Client: The target is the plasmid stabilization system protein from Desulfovibrionaceae.

Target sequence: MLIKWAESAHRDIAAILRYFIEIQEKDVGQHLVKRLFATVDILAEFPNSGRPGQVKGTRELVIPDQSYVLVYKVTDHVEIARVLHSRQRWP

Starting nanobody sequence: QVQLVETGGGLVQTGGSLRLSCKASGRNLDLYSIGWFRQAPGKERDFVAKIIWIVDYTTYADSVKGRFTISRDNASNMVYLLMNNLKPEDTAVYYCAAGDWRVTSVYSPEYYDYWGQGTQVTVSS

In silico complex, binder last:
């Protein structure tokens, strides 16, 4: 199944990388984002792995051993809508 | 808006190694997945490996896993494909390609917008 990243999810990834650079933890940020990409690739085969999301029509997948949640939709493809820290407000 | 030039192809014996290079030039490489494809005579252009530039995230075709390594050098805008334990079935023209990383889990040439001219790799028995 095709994976598409919404512009908002792209900005979320960029913000995560920028944050870790700012706190001088660049390698931590890179490892986190690599795990996000690997987790998203799993959704191509198992798109319903996440729980039903708080926003109607979305699903949410918790990133293992991290405080991040992927918010996504499943149609004829998987669209990654947001990449949120678990302490961020959503919606 | 991305230009790609491959080098490093050649003739090598079975079991040998070769490293291909792709010079990427253009704006905002962070927006791209850079990949290698190959086309044997009479065959389709097949996915080999890709790297998402912004995070150095790599993916491989099953047929090359454990033998090939894709890497990048951010300072020089180079992408490399190190090919070890080469086999005659690896004989092909190898192409460097770039596509928008925001469309992932795709391995078909149609999702890549920019292409190099190709470099020949020939693996002799």
């Amino acid at each position: 199944m095709l994976i598409k990243w919404a512009e908002s999810a792209h900005r979320d990834i960029a913000a995560i990388l920028r944050y870790f650079i700012e706190i001088q933890e660049k390698d931590v940020g890179q490892h986190l984002v690599k795990r996000l990409f690997a987790t998203v690739d799993i959704l191509a085969e198992f798109p319903n792995s996440g729980r039903p999301g708080q926003v109607k029509g979305t699903r949410e997948l918790v990133i293992p051993d991290q405080s991040y949640v992927l918010v996504y939709k499943v149609t004829d493809h998987v669209e990654i809508a947001r990449v949120l820290h678990s302490r961020q407000r959503w919606p | 808006q991305v230009q790609l030039v491959e080098t490093g192809g050649g003739l090598v014996q079975t079991g040998g190694s070769l490293r291909l290079s792709c010079k990427a030039s253009g704006r905002n490489l962070d927006l791209y997945s850079i990949g290698w494809f190959r086309q044997a005579p009479g065959k389709e252009r097949d996915f080999v490996a890709k790297i998402i530039w912004i995070v150095d995230y790599t993916t491989y075709a099953d047929s090359v896993k454990g033998r090939f390594t894709i890497s990048r050098d951010n300072a020089s805008n180079m992408v490399y494909l190190l090919m070890n334990n080469l086999k005659p079935e690896d004989t092909a023209v190898y192409y460097c390609a770039a596509g928008d990383w925001r469309v992932t889990s795709v391995y078909s040439p149609e999702y890549y917008d920019y292409w190099g001219q190709g470099t020949q790799v020939t693996v002799s028995s």

Consultant: Every structure and outcome here is a computed prediction, untested by experiment.

Client: Numbering sequentially along each chain, the first nanobody variant is Ser105→Gly/Val106→Tyr. What happens?

Consultant: In the binder's CDR3 loop, Ser105 rests against target Ile3 and Val106 against target Leu2. The pair of changes is predicted to be harmful, so the starting design remains the incumbent, the best so far. Neither new residue keeps a steady contact, and binder Tyr57 loses its packing against target Asp41. Glycine may loosen the loop, or tyrosine may be too bulky.

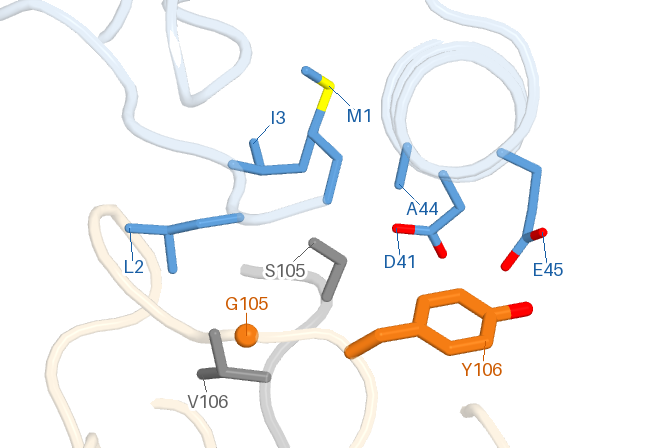
Ser105→Gly/Val106→Tyr, with old side chains gray, new ones orange, and target Met1, Leu2, Ile3, Asp41, Ala44 and Glu45 blue. Here and below, any dashes link polar atoms that lie close in one sampled model; the text counts only contacts that most of the models share.

Client: What about Trp101→Ile/Val103→Ile?

Consultant: Also in CDR3, Trp101 lies against target Trp5, His10 and Phe37, while Val103 meets target Leu2. This variant is predicted to bind far more weakly. It has no reliable placement on the target. Losing the broad aromatic ring is a plausible cause, though this pair alone cannot separate the two changes.

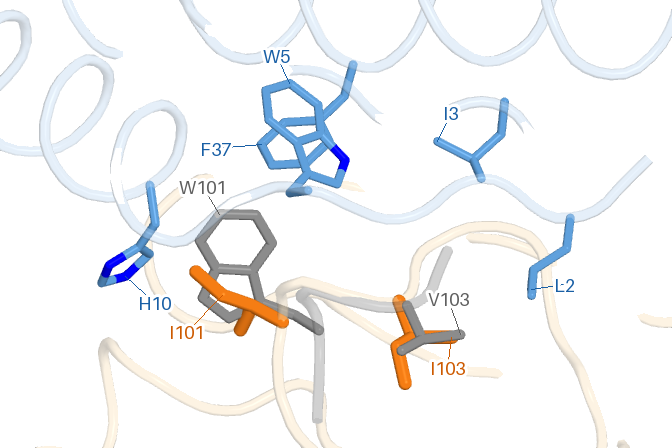
Trp101→Ile/Val103→Ile beside target Leu2, Ile3, Trp5, His10 and Phe37.

Client: How does Asp56→Gly/Thr59→Met fare, in CDR2?

Consultant: Asp56 only grazes target Lys34, and Thr59 has no consistent partner. Together the changes are predicted to be helpful, and both enter the incumbent. Gly56 still grazes Lys34, Met59 brushes target Asp41, and binder Lys50 gains a salt bridge to that aspartate. Removing a negative charge or freeing the backbone might let the loop settle closer, but neither change can take the credit alone.

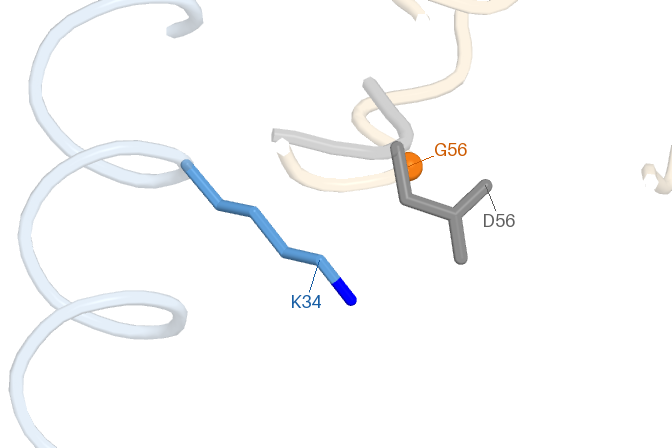
Asp56→Gly with target Lys34.

Client: And Ile52→Phe?

Consultant: Ile52, in CDR2, sits against target Phe37. The change is predicted to be very harmful and is dropped. The new ring still meets Phe37, but binder Lys50 loses its salt bridge and binder Val55 loses its contact with target Leu17. The larger side chain probably props the loop away from the target's helices.

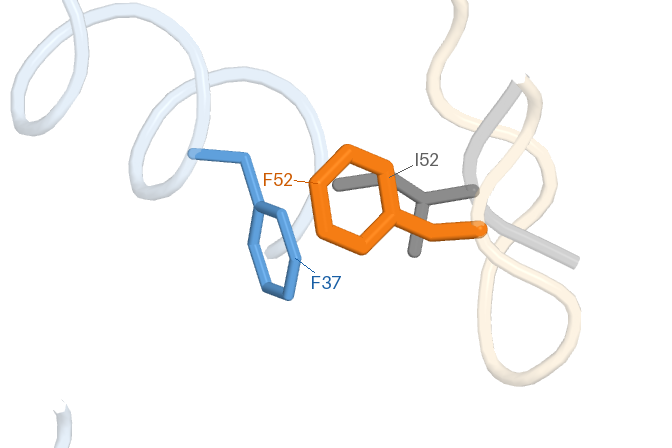
Ile52→Phe next to target Phe37.

Client: What does Val106→Pro do?

Consultant: In the incumbent, this CDR3 valine only skims target Met1, Asp41 and Ala44. With proline the nanobody is predicted to bind more tightly, making this the new incumbent. Pro106 nestles against target Ile3. Its compact ring restricts the backbone, which may hold the loop in a suitable shape while supplying a nonpolar contact.

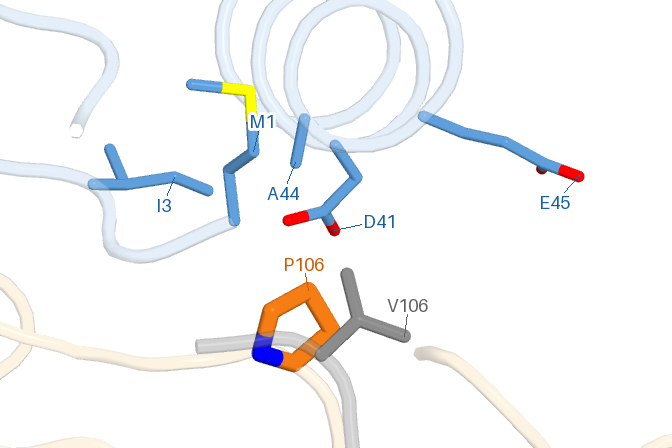
Val106→Pro among target Met1, Ile3, Asp41, Ala44 and Glu45.

Client: What about Trp101→Ile by itself?

Consultant: The tryptophan now touches target Ile13 as well as Trp5, His10 and Phe37. Much weaker binding is predicted, so Trp101 stays. No dependable bound arrangement emerges, even with binder Val103 unchanged. Hydrophobicity alone seems insufficient: this largely aromatic patch probably needs a broad, flat partner.

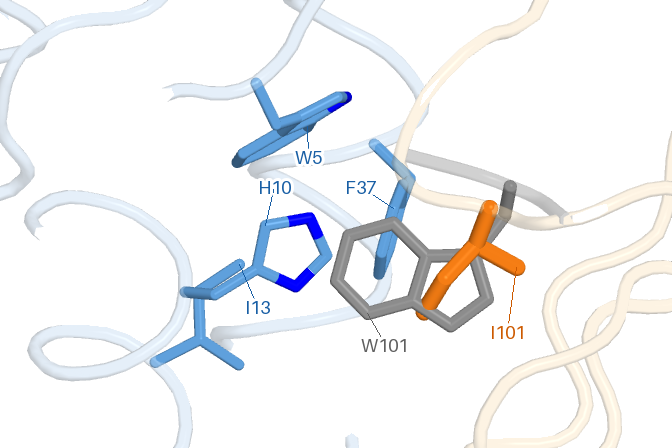
Trp101→Ile with target Trp5, His10, Ile13 and Phe37.

Client: And Tyr57→Trp?

Consultant: Tyr57, in CDR2, lies along a target helix at Phe37, Ala38 and Asp41, and hydrogen-bonds to Asp41. Tryptophan is predicted to be very harmful, and the incumbent stands. The variant cannot be placed with confidence. The larger ring may fit poorly, and it lacks the hydroxyl that can donate a hydrogen bond to aspartate.

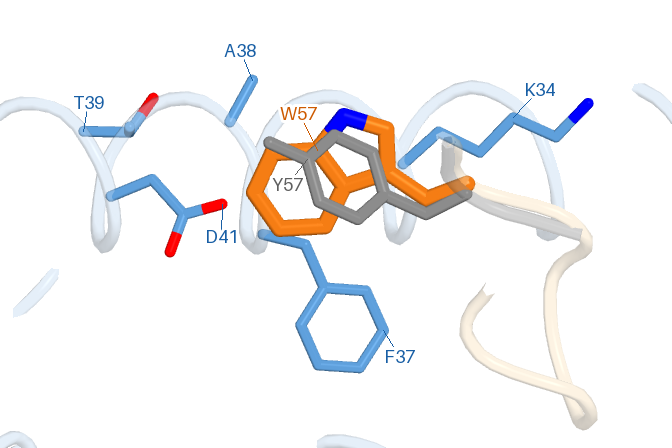
Tyr57→Trp laid onto the earlier design's pose, with target Lys34, Phe37, Ala38, Thr39 and Asp41.

Client: How does Ile54→Val/Tyr111→Leu compare?

Consultant: Ile54 in CDR2 contacts target Leu17 and Phe37, and Tyr111 in CDR3 contacts target Leu2. The variant is predicted to bind much more weakly and is set aside. Leu111 still meets Leu2, but Val54 only brushes target Leu17 and Gln30. Valine may be too short to fill that hydrophobic space, although losing the tyrosine could also matter.

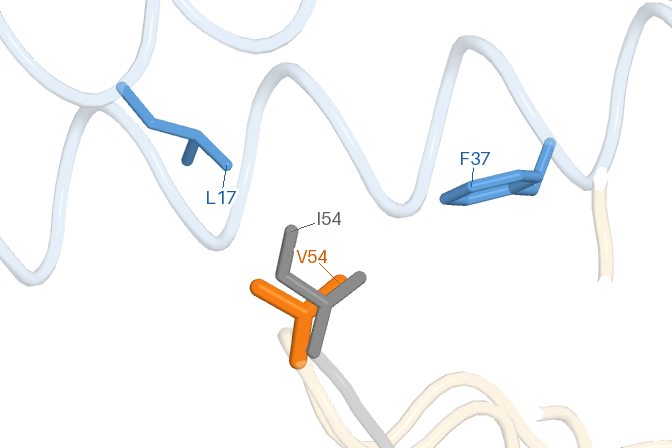
Ile54→Val near target Leu17 and Phe37.

Client: What comes of Arg102→Ser?

Consultant: This CDR3 arginine forms a backbone-to-backbone hydrogen bond with target Trp5 and leans on Trp5 and His10. Serine is predicted to do considerable harm, so arginine remains. The backbone bond survives, but the packing disappears, and binder Ile54 loses contact with target Phe37. Arginine's long chain and flat charged tip likely cover the aromatic rings in a way serine cannot.

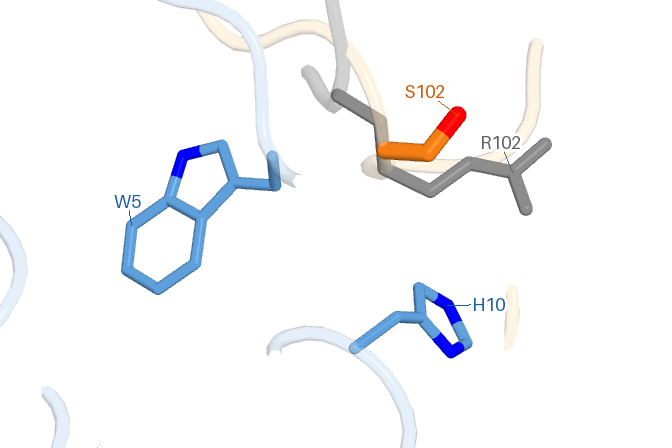
Arg102→Ser beside target Trp5 and His10.

Client: And Val103→Asp?

Consultant: In the incumbent, Val103 rests against target Lys4. The prediction is for far weaker binding, and the change is discarded. Although aspartate might seem a natural partner for lysine, no credible pose results. Valine favors an extended backbone, so it may support pairing with the target's strand, whereas aspartate favors that shape less and is costly to shield from water.

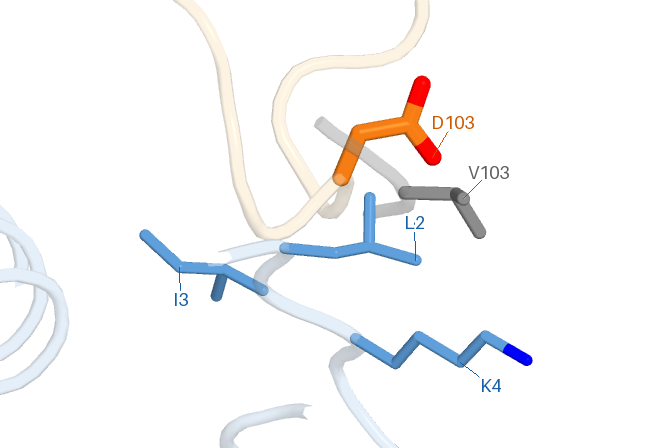
Val103→Asp laid onto the earlier design's pose, with target Leu2, Ile3 and Lys4.

Client: What happens with Tyr57→Phe?

Consultant: The tyrosine contacts target Phe37, Ala38 and Asp41, with a hydrogen bond to the last. This change is predicted to be very harmful, so Tyr57 is kept. The nanobody's position becomes uncertain. Since phenylalanine lacks only the hydroxyl, the bond to Asp41 is probably a key anchor.

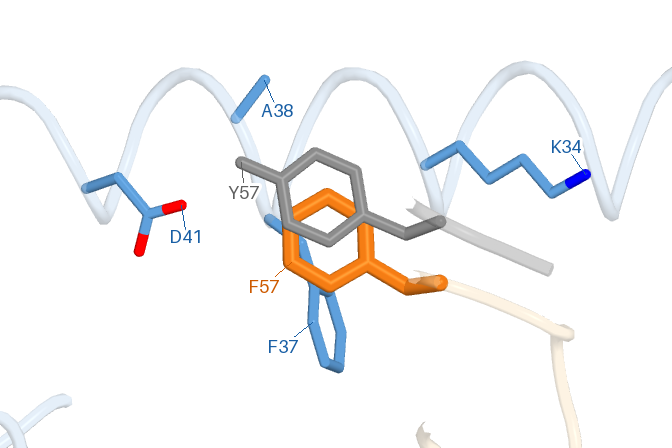
Tyr57→Phe with target Lys34, Phe37, Ala38 and Asp41.

Client: How about Arg102→Thr?

Consultant: Arg102 has its backbone bond to target Trp5 and its packing against Trp5 and His10. With threonine, binding is predicted to be far weaker, leaving the incumbent in place. There is no trustworthy pose to inspect. Threonine generally suits strands, so this result and the serine one suggest that arginine's reach or charge matters beyond backbone pairing.

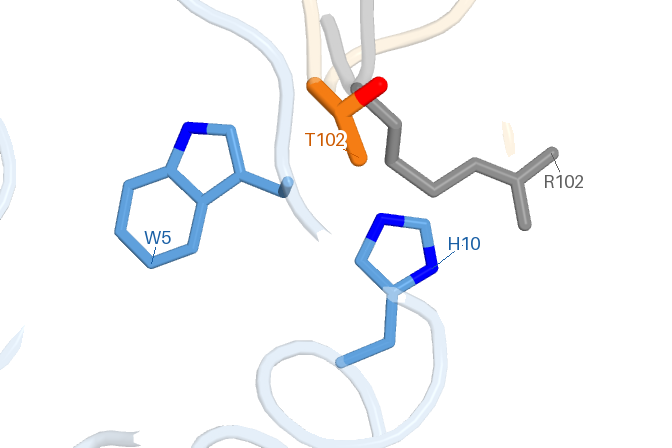
Arg102→Thr near target Trp5 and His10.

Client: And Tyr57→Thr/Val103→Tyr together?

Consultant: Tyr57 holds the target helix at Phe37, Ala38 and Asp41, and Val103 meets the target strand at Lys4. The combination is predicted to be severely harmful and is not kept. No well-defined complex emerges. Threonine probably cannot reach Asp41, and tyrosine may crowd the strand, but their shares of the damage are unknown.

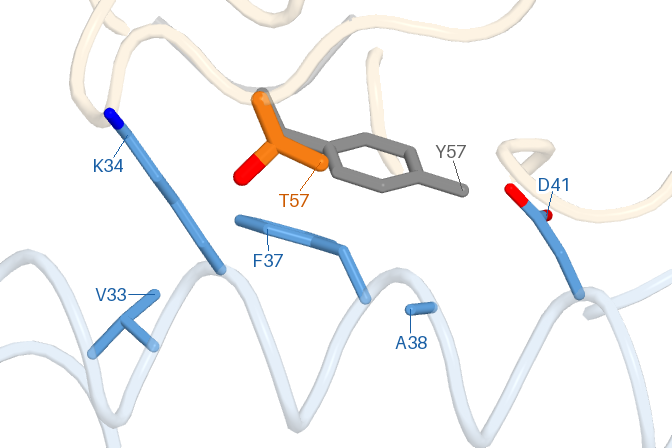
Tyr57→Thr laid onto the earlier design's pose, with target Val33, Lys34, Phe37, Ala38 and Asp41.

Client: What does Trp101→Tyr give?

Consultant: Trp101 spans target Trp5, His10, Ile13 and Phe37. The variant is predicted to bind more weakly, so tryptophan stays. Tyr101 keeps Trp5, His10 and Phe37 and adds a hydrogen bond to His10, which binder Leu31 now contacts too. However, it misses Ile13, the binder's Lys50 salt bridge goes, and binder Ile54 leaves Phe37. A smaller aromatic ring appears to be a partial substitute, doing more than isoleucine can.

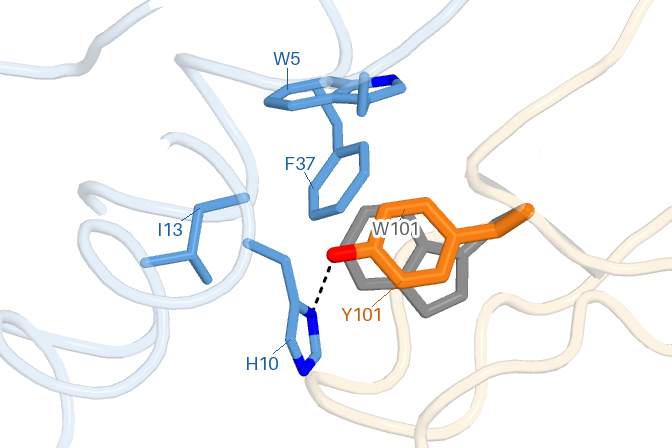
Trp101→Tyr among target Trp5, His10, Ile13 and Phe37.

Client: And Tyr57→Asp?

Consultant: This replaces the ring lying on target Phe37 and Ala38 and the hydroxyl bonded to target Asp41. It is predicted to be highly harmful, and the incumbent is unchanged. The variant finds no convincing placement. Aspartate likely gives up the packing and the hydrogen bond while bringing a negative charge toward Asp41.

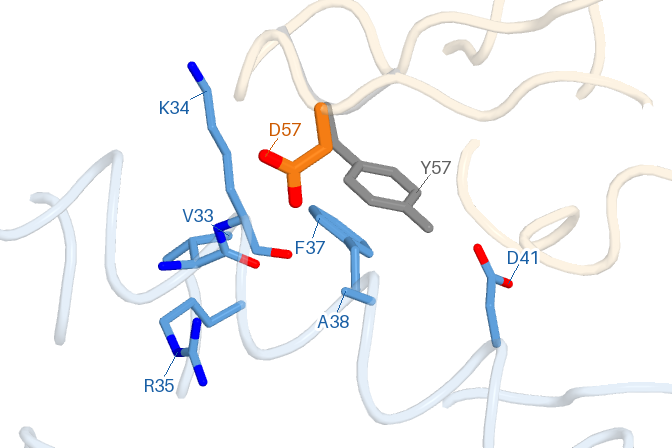
Tyr57→Asp laid onto the earlier design's pose, with target Val33, Lys34, Arg35, Phe37, Ala38 and Asp41.

Client: What about Thr104→Ser?

Consultant: Thr104, in CDR3, hydrogen-bonds through its backbone to the backbone of target Ile3. Serine is predicted to be helpful and joins the incumbent. The bond persists, and binder Pro106 gains packing against target Asp41 and Ala44. Removing threonine's methyl group may let the neighboring stretch of loop settle against the helix.

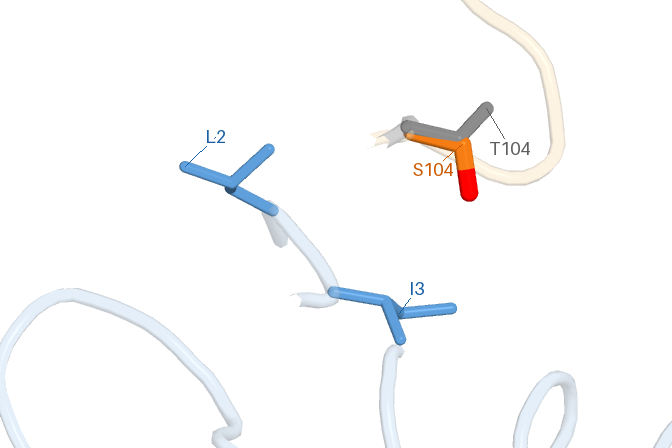
Thr104→Ser beside target Leu2 and Ile3.

Client: How does Leu31→Arg/Ser104→Asn fare?

Consultant: Leu31, in CDR1, lightly touches target His10, and Ser104 makes the backbone bond to target Ile3. This variant is predicted to bind more weakly and is dropped. Asn104 keeps the bond, while Arg31 has no lasting contact. Binder Trp101 loses target Ile13, and binder Pro106 loses target Asp41. A preference for a small residue at 104 would fit, but the arginine may also contribute.

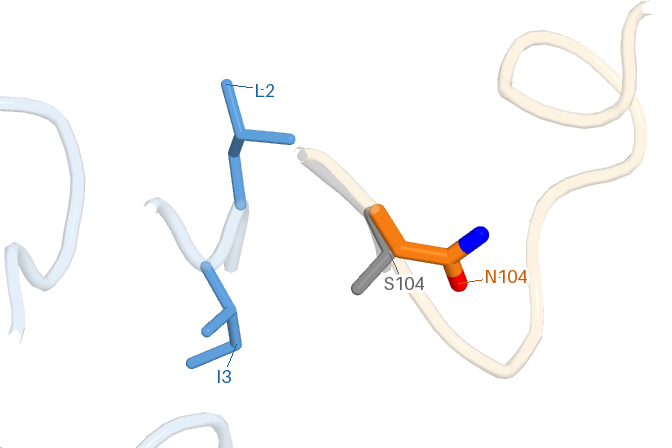
Ser104→Asn with target Leu2 and Ile3.

Client: Which design is best overall?

Consultant: The incumbent carrying Asp56→Gly/Thr59→Met/Thr104→Ser/Val106→Pro. It is predicted to bind far more tightly than the start, and its interface is modelled with confidence.

Final sequence: QVQLVETGGGLVQTGGSLRLSCKASGRNLDLYSIGWFRQAPGKERDFVAKIIWIVGYTMYADSVKGRFTISRDNASNMVYLLMNNLKPEDTAVYYCAAGDWRVSSPYSPEYYDYWGQGTQVTVSS

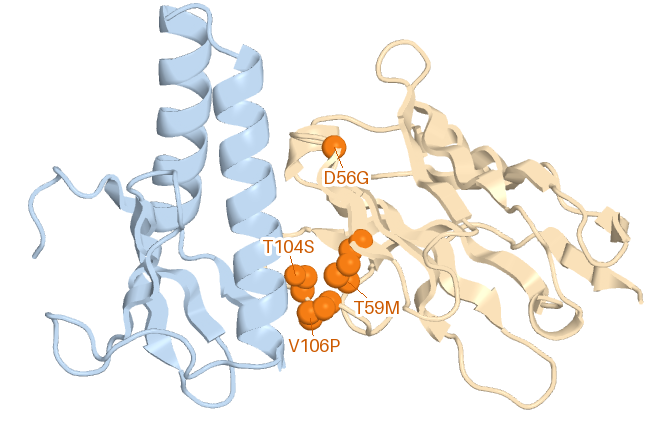
The whole final complex, with the target pale blue, the binder pale orange, and side chains that differ from the start as orange spheres.

Client: So what does this target want from a binder?

Consultant: The predictions favor a grip by two loops. In CDR3, the backbones of residues 102 and 104 pair with the target strand at Trp5 and Ile3. Around those bonds, they favor tryptophan at 101 for the target's Trp5, His10, Ile13 and Phe37 patch, a long arginine at 102, valine at 103, a small serine at 104 and proline at 106. Binder Tyr111 covers target Leu2.

In CDR2, they favor aliphatic side chains, Ile52, Ile54 and Val55, over the target surface around Phe37 and Leu17. Target Asp41 takes a hydrogen bond from binder Tyr57, a salt bridge from Lys50 and packing from Met59, whose benefit is seen only together with Gly56.

The predictions argue against replacing binder Tyr57, even with another aromatic, shrinking 101 or 102, putting a bulky ring at 52, or placing aspartate at 103. The predicted gains come from adjusting residues beside these anchors while leaving the anchors intact.